# Side-chain substitutions in a minibinder against a cupredoxin-like domain

The target was an EfeO-type cupredoxin-like domain-containing protein from an Acidimicrobiaceae bacterium.

Target sequence: MFVTLRGGGESTSPDPPGLTTITAIDFAYSPELIKTGGDVTLRLRNEGAVYHDLRIEGIDDFSLEALPDEDDTGSVKLESGSYVLFCSVPGHQDAGMIGELLVS

Starting binder sequence: SNSSKFLSPEEEFLIMIVQDGMQQFKILVEKLNSGKGSSSTERMMEKLYKALKKKVKGNPEAKELFEEKYDEIMNS

A model of the two together, with the target as the first chain:
């Protein structure tokens, strides 16, 4: 197989099956709406200049956190439904760091 | 202290980022000063410092605030 990664460095692959990447910027998540199955695997990638986390309202044993230019990945099994994602850093949710996770 | 200088929306946003990031940085410094820090604490401080410094490089007002906050935290 003749694969070259010229000009762009390493290939930017889509997420592996079952992994959803959420990008944190100051002060937002992108995308803001995520749809998954019940075996949820998320990666928080911080492209901002400050610390961010990602929590799921009502799910106290799951959290991700990342410094600038770092990521964090975690998994949780969730019942079907709608969940609120938010950053718990004071002021960030009010500034717009909130999202939605739809689990089917 | 009081200024009639109008800040652009971009400058106001950068000021918000600096204020937020330096509050995070202050918490890490306090952790070190209380003896509860580690090499992980120092790594986090370095990452924040570098990211904020890079972020404000092109804006004199934000850069000045960043440097002022840094001095206040490190000299307290």
């Amino acid at each position: 197989m003749f694969v070259t990664l010229r000009g762009g460095g390493e290939s930017t692959s889509p997420d592996p099956p079952g992994l959803t990447t959420i990008t944190a910027i100051d002060f937002a998540y992108s995308p803001e709406l995520i749809k998954t199955g019940g075996d949820v695997t998320l990666r928080l990638r911080n492209e901002g200049a400050v610390y961010h986390d990602l929590r799921i309202e009502g799910i106290d044993d799951f959290s991700l956190e990342a410094l600038p230019d770092e990521d964090d990945t975690g998994s949780v099994k969730l019942e079907s439904g709608s969940y609120v994602l938010f950053c718990s850093v004071p002021g960030h949710q009010d500034a717009g760091m909130i999202g939605e996770l739809l689990v089917s | 202290s009081n200024s009639s200088k109008f800040l652009s929306p971009e400058e106001e946003f950068l000021i918000m980022i600096v204020q937020d990031g330096m509050q995070q940085f202050k918490i890490l410094v306090e952790k070190l000063n209380s003896g509860k820090g580690s090499s992980s604490t120092e790594r986090m401080m370095e990452k924040l410092y570098k990211a904020l410094k890079k972020k404000v490089k092109g804006n004199p007002e934000a850069k000045e605030l960043f440097e002022e906050k840094y001095d206040e935290i490190m000299n307290s």

All structures and effects on binding described here were computational predictions, not measurements.

## Candidate 1

With D20->Y and K55->E, predicted affinity fell sharply. In the parent sequence, D20 on the binder's first helix had packed against target F27 and H92 and hydrogen-bonded to H92, while K55 on the second helix had touched target A49. The candidate had no reliable docking position, and either substitution could have been responsible.

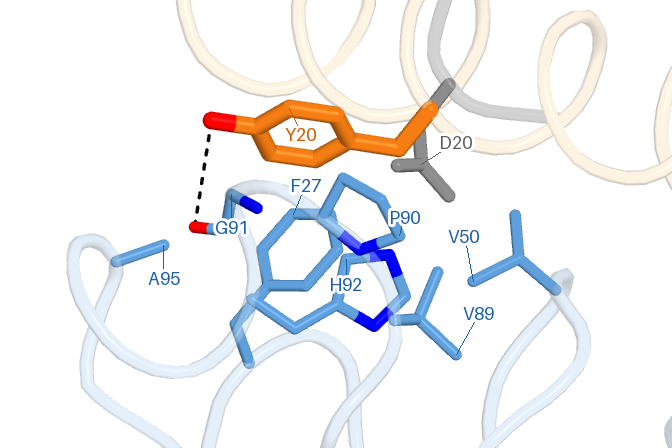
D20->Y near target F27, V50 and H92, with the old side chain in gray, the new one in orange and target residues in blue. Dashes in these pictures mark polar contacts in a single prediction; a bond that most other predictions lack is treated as absent in the text.

## Candidate 2

The pair S4->Y and F13->H was expected to enhance affinity. Binder position 4, in a loop, made no lasting target contact either way. On the first helix, H13 lay against target F27 as phenylalanine had, and added a hydrogen bond to the backbone of target D26. A ring that can both pack and hydrogen-bond plausibly suited this spot, though neither substitution was tested alone. Both entered the parent sequence.

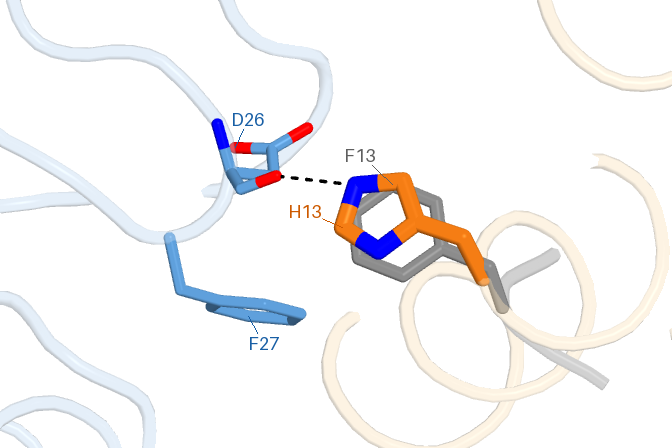
F13->H beside target D26 and F27.

## Candidate 3

I17->Y was predicted to bind much more weakly. The isoleucine, on the binder's first helix, had rested against target D26 and F27. With tyrosine, the binder could not be placed with confidence, perhaps because the large ring did not fit where a compact, branched side chain had.

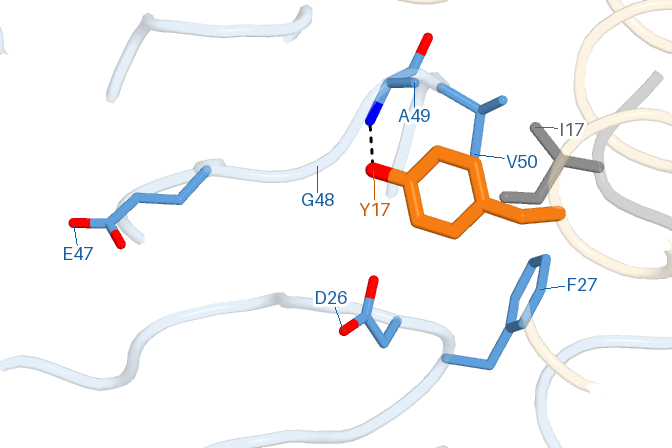
I17->Y among target D26, F27, A49 and V50.

## Candidate 4

Computed binding went down steeply with K47->Y. On the binder's second helix, lysine had packed against target L67 and E70, formed a salt bridge with E70 and hydrogen-bonded to the backbone of target P68. Tyrosine kept only the packing. The lost polar contacts need not have been the cause, since a bulky, rigid ring may itself have been awkward here.

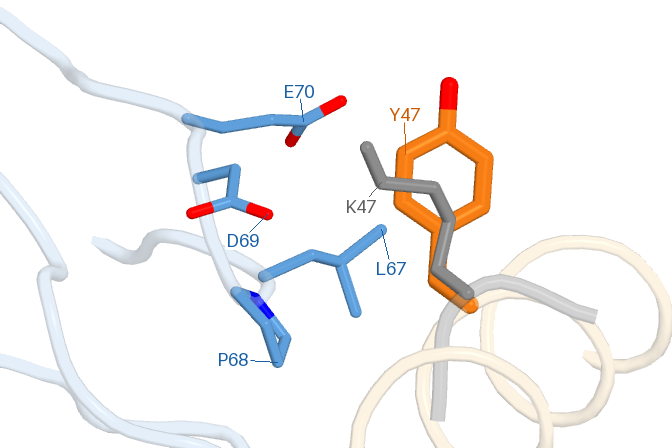
K47->Y alongside target L67, P68, D69 and E70.

## Candidate 5

Combining D20->N, Q24->M and K47->E was expected to reduce affinity greatly, and no dependable complex emerged. Binder D20 lost the charge it had presented to target H92. Methionine could not reproduce the hydrogen bond from binder Q24 to the backbone of target Y51, and glutamate at 47 would have faced the like charge of target E70. Any of these could have contributed.

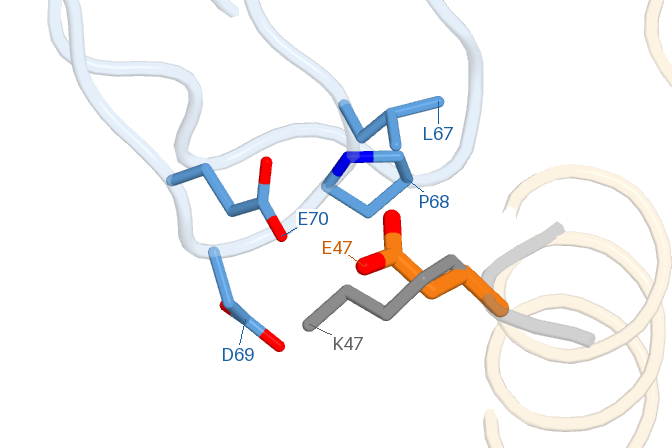
K47->E near target L67, P68 and E70, with the candidate overlaid on the parent's pose.

## Candidate 6

After H13->F and M45->I, the binder was predicted to bind worse. The restored phenylalanine still touched target F27 but could not hydrogen-bond to the backbone of target D26. Binder position 45, on the second helix, had no persistent target contact before or after. This supported a role for the histidine's hydrogen bond, although M45->I might also have mattered.

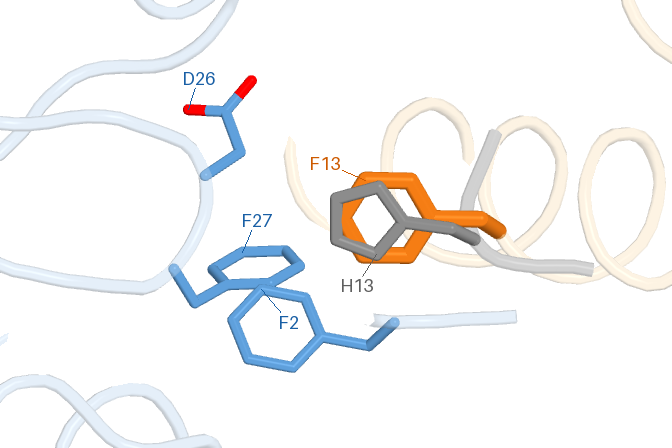
H13->F next to target D26 and F27.

## Candidate 7

M44->L together with L48->F caused a large fall in predicted affinity. On the binder's second helix, M44 had packed against target L67, and L48 against target V50 and P68. Both replacements were hydrophobic, yet the binding position became uncertain, suggesting that shape mattered at one or both sites.

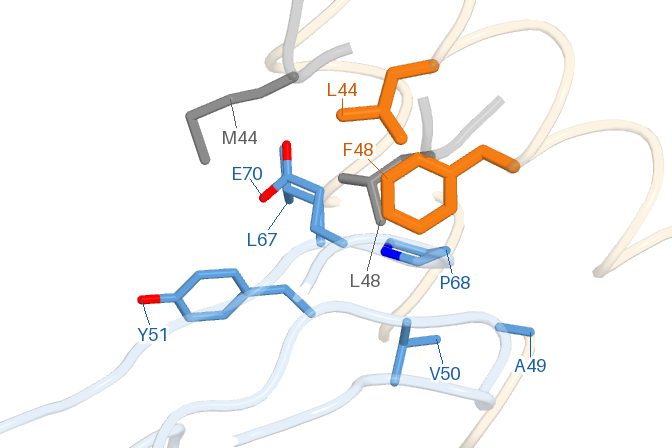
M44->L and L48->F facing target V50, Y51, L67 and P68.

## Candidate 8

The single substitution I17->Q was predicted to bind far worse. Glutamine kept the contacts with target D26 and F27 and even added a hydrogen bond to D26, so the contacts alone did not explain the result. One possibility was that the bond could not repay the cost of replacing isoleucine's nonpolar surface with a partly buried amide.

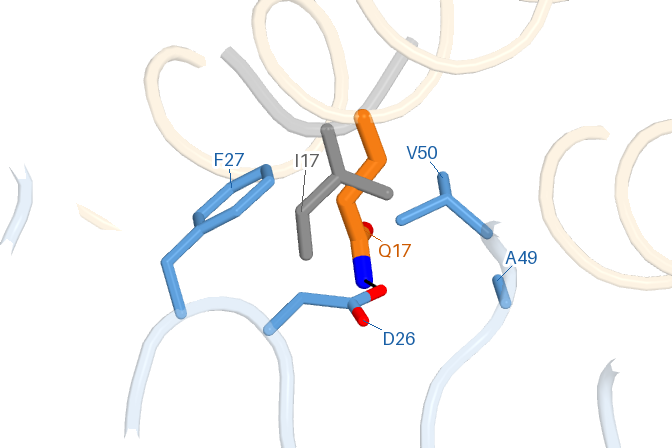
I17->Q beside target D26, F27, A49 and V50.

## Candidate 9

For G21->L, K47->N and A51->Y, computed binding went far down. Binder G21, on the first helix, had just grazed target V50, and binder A51, on the second, had sat against target A49 and P68. Enlarging these small residues may have crowded the interface, while asparagine could not replace K47's salt bridge to target E70. No trustworthy arrangement was found, and the effects could not be separated.

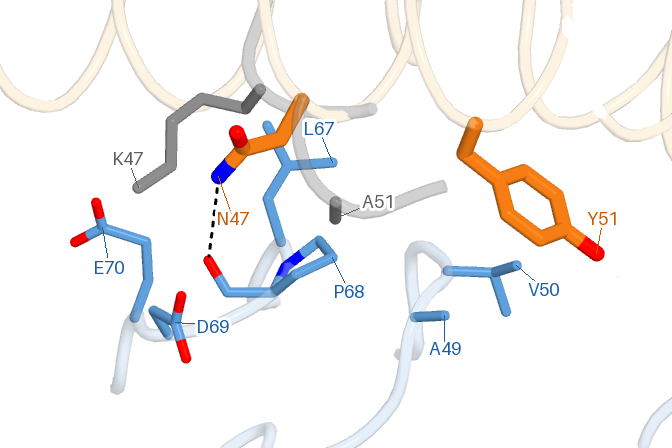
K47->N and A51->Y near target A49, P68 and E70.

## Candidate 10

Predicted affinity dropped heavily with M16->I, I17->N and L52->F. Binder M16 and I17 had both lain against target F27, with I17 also touching D26, while binder L52 had only brushed target A49 and V50. The new contacts could not be assigned reliably. A polar residue at 17 echoed candidate 8, but the other substitutions could have shared the blame.

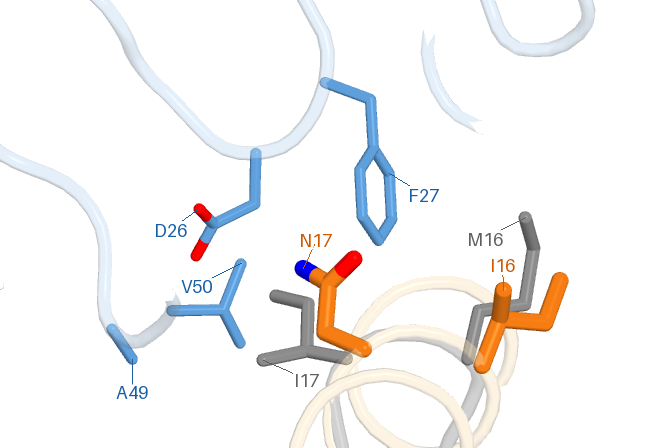
M16->I and I17->N near target D26 and F27, with the candidate overlaid on the parent's pose.

## Candidate 11

With N2->P alone, the binder was predicted to bind more tightly. Neither residue made a lasting target contact from this loop near the binder's N-terminus, so the interface offered no explanation. Proline restricts the backbone and may have acted indirectly. The substitution joined the parent sequence.

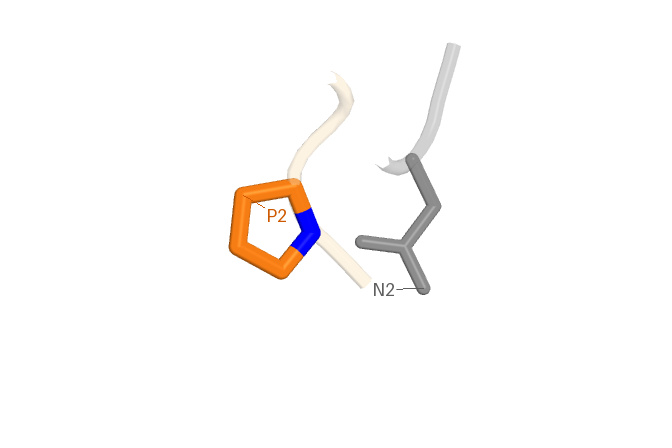
N2->P, with no target residue close enough to draw.

## Candidate 12

S40->F, K53->A and N59->K together were expected to reduce affinity substantially. Binder positions 40 and 53 lay on the second helix, and 59 in a loop. None engaged the target consistently before or after, leaving the decline unexplained.

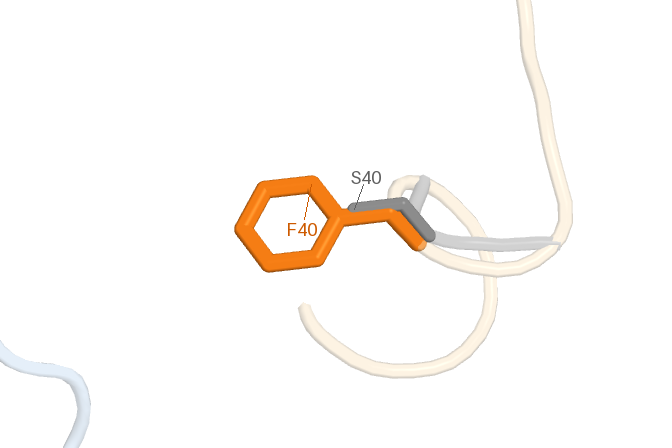
S40->F in candidate 12, with no target residue within drawing range.

## Candidate 13

Pairing S40->F with K69->L also sent computed binding sharply down. Binder F40 again found no regular partner on the target, and position 69, on the binder's third helix, had none as lysine or leucine. The contacts did not reveal a cause.

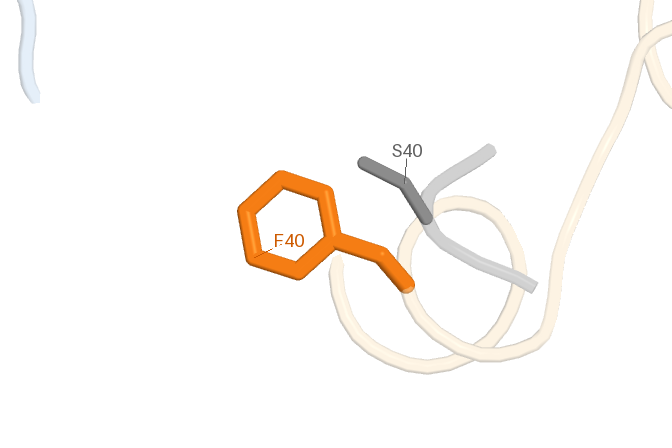
S40->F in candidate 13, with no target residue near enough to show.

## Candidate 14

Predicted affinity rose with I27->D, L28->A and S40->F. This time binder F40 packed against target Y51 and L67, a surface well suited to an aromatic ring. Binder R43 gained contact with L67 and binder M44 with Y51, while binder K47 lost its hydrogen bond to the target P68 backbone.

Binder positions 27 and 28, on the first helix, had no sustained target contact before or after. Because F40 had not engaged in candidates 12 and 13, trimming these hydrophobic residues may have let the helices settle differently. The gain belonged to the combination, and all three substitutions passed into the parent sequence.

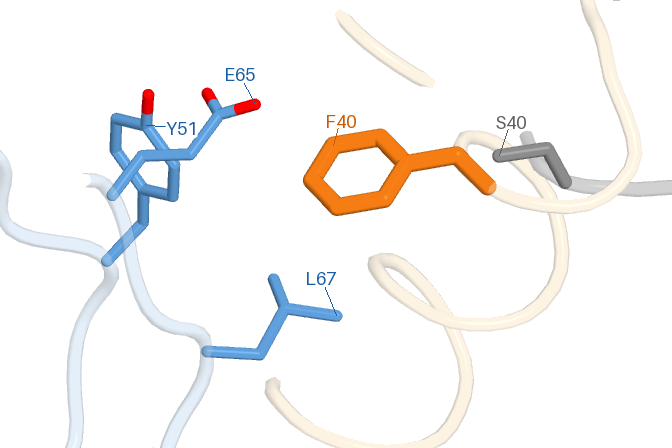
S40->F with target Y51, E65 and L67.

## Candidate 15

I17->R was expected to reduce affinity. Arginine formed a salt bridge with target D26 and packed against D26 and A49, but gave up isoleucine's contact with target F27. Binder H13 also lost its packing against that ring. The new charge pair apparently did not compensate for the lost nonpolar fit.

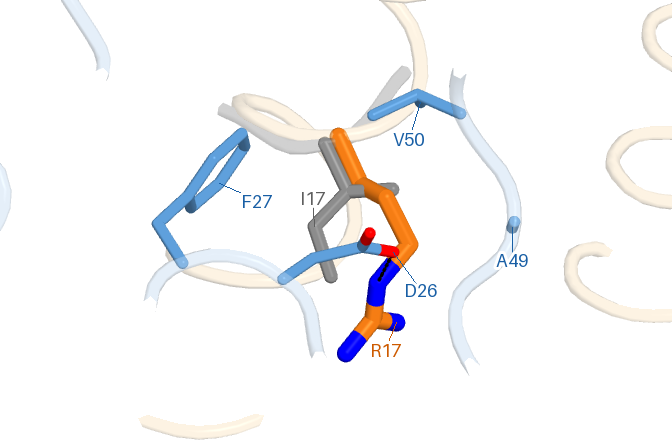
I17->R among target D26, F27, A49 and V50.

## Candidate 16

A binder carrying D20->G, K47->R and L52->F was predicted to bind much more weakly, and its placement was unreliable. Glycine removed the side chain that had met target F27 and H92, and could have loosened the first helix. Arginine preserved the charge facing target E70, while phenylalanine added bulk near target A49 and V50. The individual effects remained unknown.

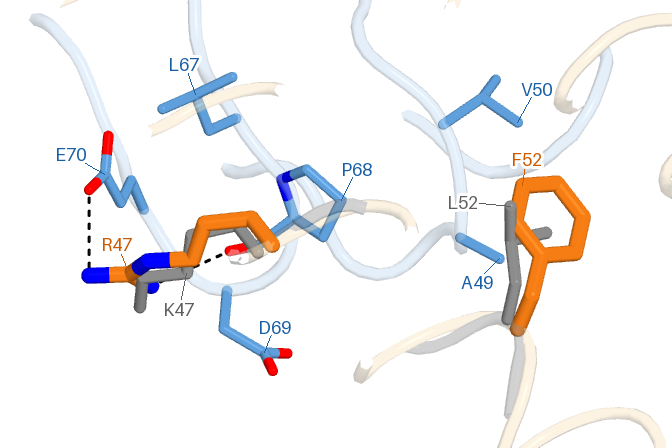
K47->R and L52->F near target A49, V50, L67 and E70.

## Candidate 17

F40->W with K47->A left predicted affinity essentially unchanged, and the parent sequence was retained. Binder W40 kept the packing against target Y51 and L67 and also reached target E65. Binder A47 still touched L67 but lost all contact with target E70. Either the salt bridge was dispensable here, or the larger ring offset its loss.

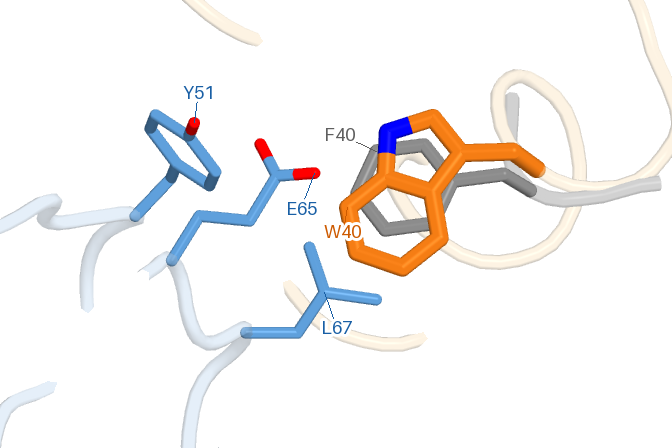
F40->W beside target Y51, E65 and L67.

## What the target asked of a binder

The best design was candidate 14, which carried N2->P, S4->Y, F13->H, I27->D, L28->A and S40->F. It had a confidently modelled interface and was predicted to bind far better than the starting binder.

Final binder sequence: SPSYKFLSPEEEHLIMIVQDGMQQFKDAVEKLNSGKGSSFTERMMEKLYKALKKKVKGNPEAKELFEEKYDEIMNS

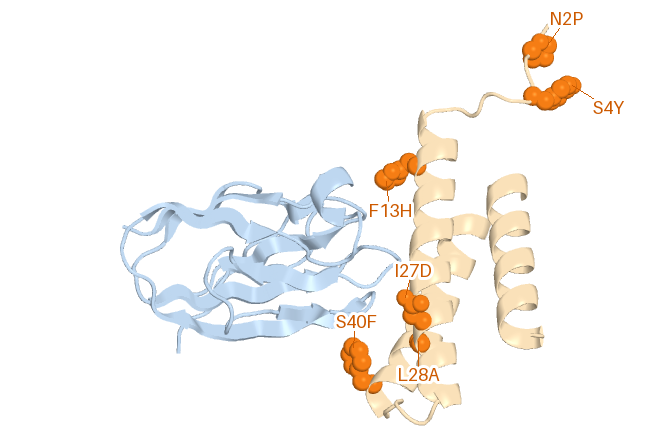
The whole final complex, with the target in pale blue, the binder in pale orange and side chains differing from the start as orange spheres.

On the binder's first helix, the predictions favored surrounding target F27 with H13, M16, I17 and D20. Histidine at 13 offered both a ring and a hydrogen bond to the target D26 backbone. Position 17 favored compact, nonpolar isoleucine over tyrosine, glutamine or arginine, even when the replacement bonded to D26. Binder D20 and Q24 supplied hydrogen bonds to target H92 and the target Y51 backbone, though neither was changed alone.

On the second helix, the predictions favored an aromatic residue at 40, in the company of binder D27 and A28, joining M44 against target Y51 and L67. Binder L48 covered target V50, and small A51 fitted against target A49 and P68, with K55 also touching A49. Binder R43 and K47 paired with target E70. At 47, alanine was tolerated alongside W40, whereas tyrosine was disfavored.

The predictions argued against trading nonpolar fit for an extra polar bond at 17. They also suggested avoiding added bulk at binder positions 20, 21, 48, 51 and 52, although that evidence came only from combined substitutions.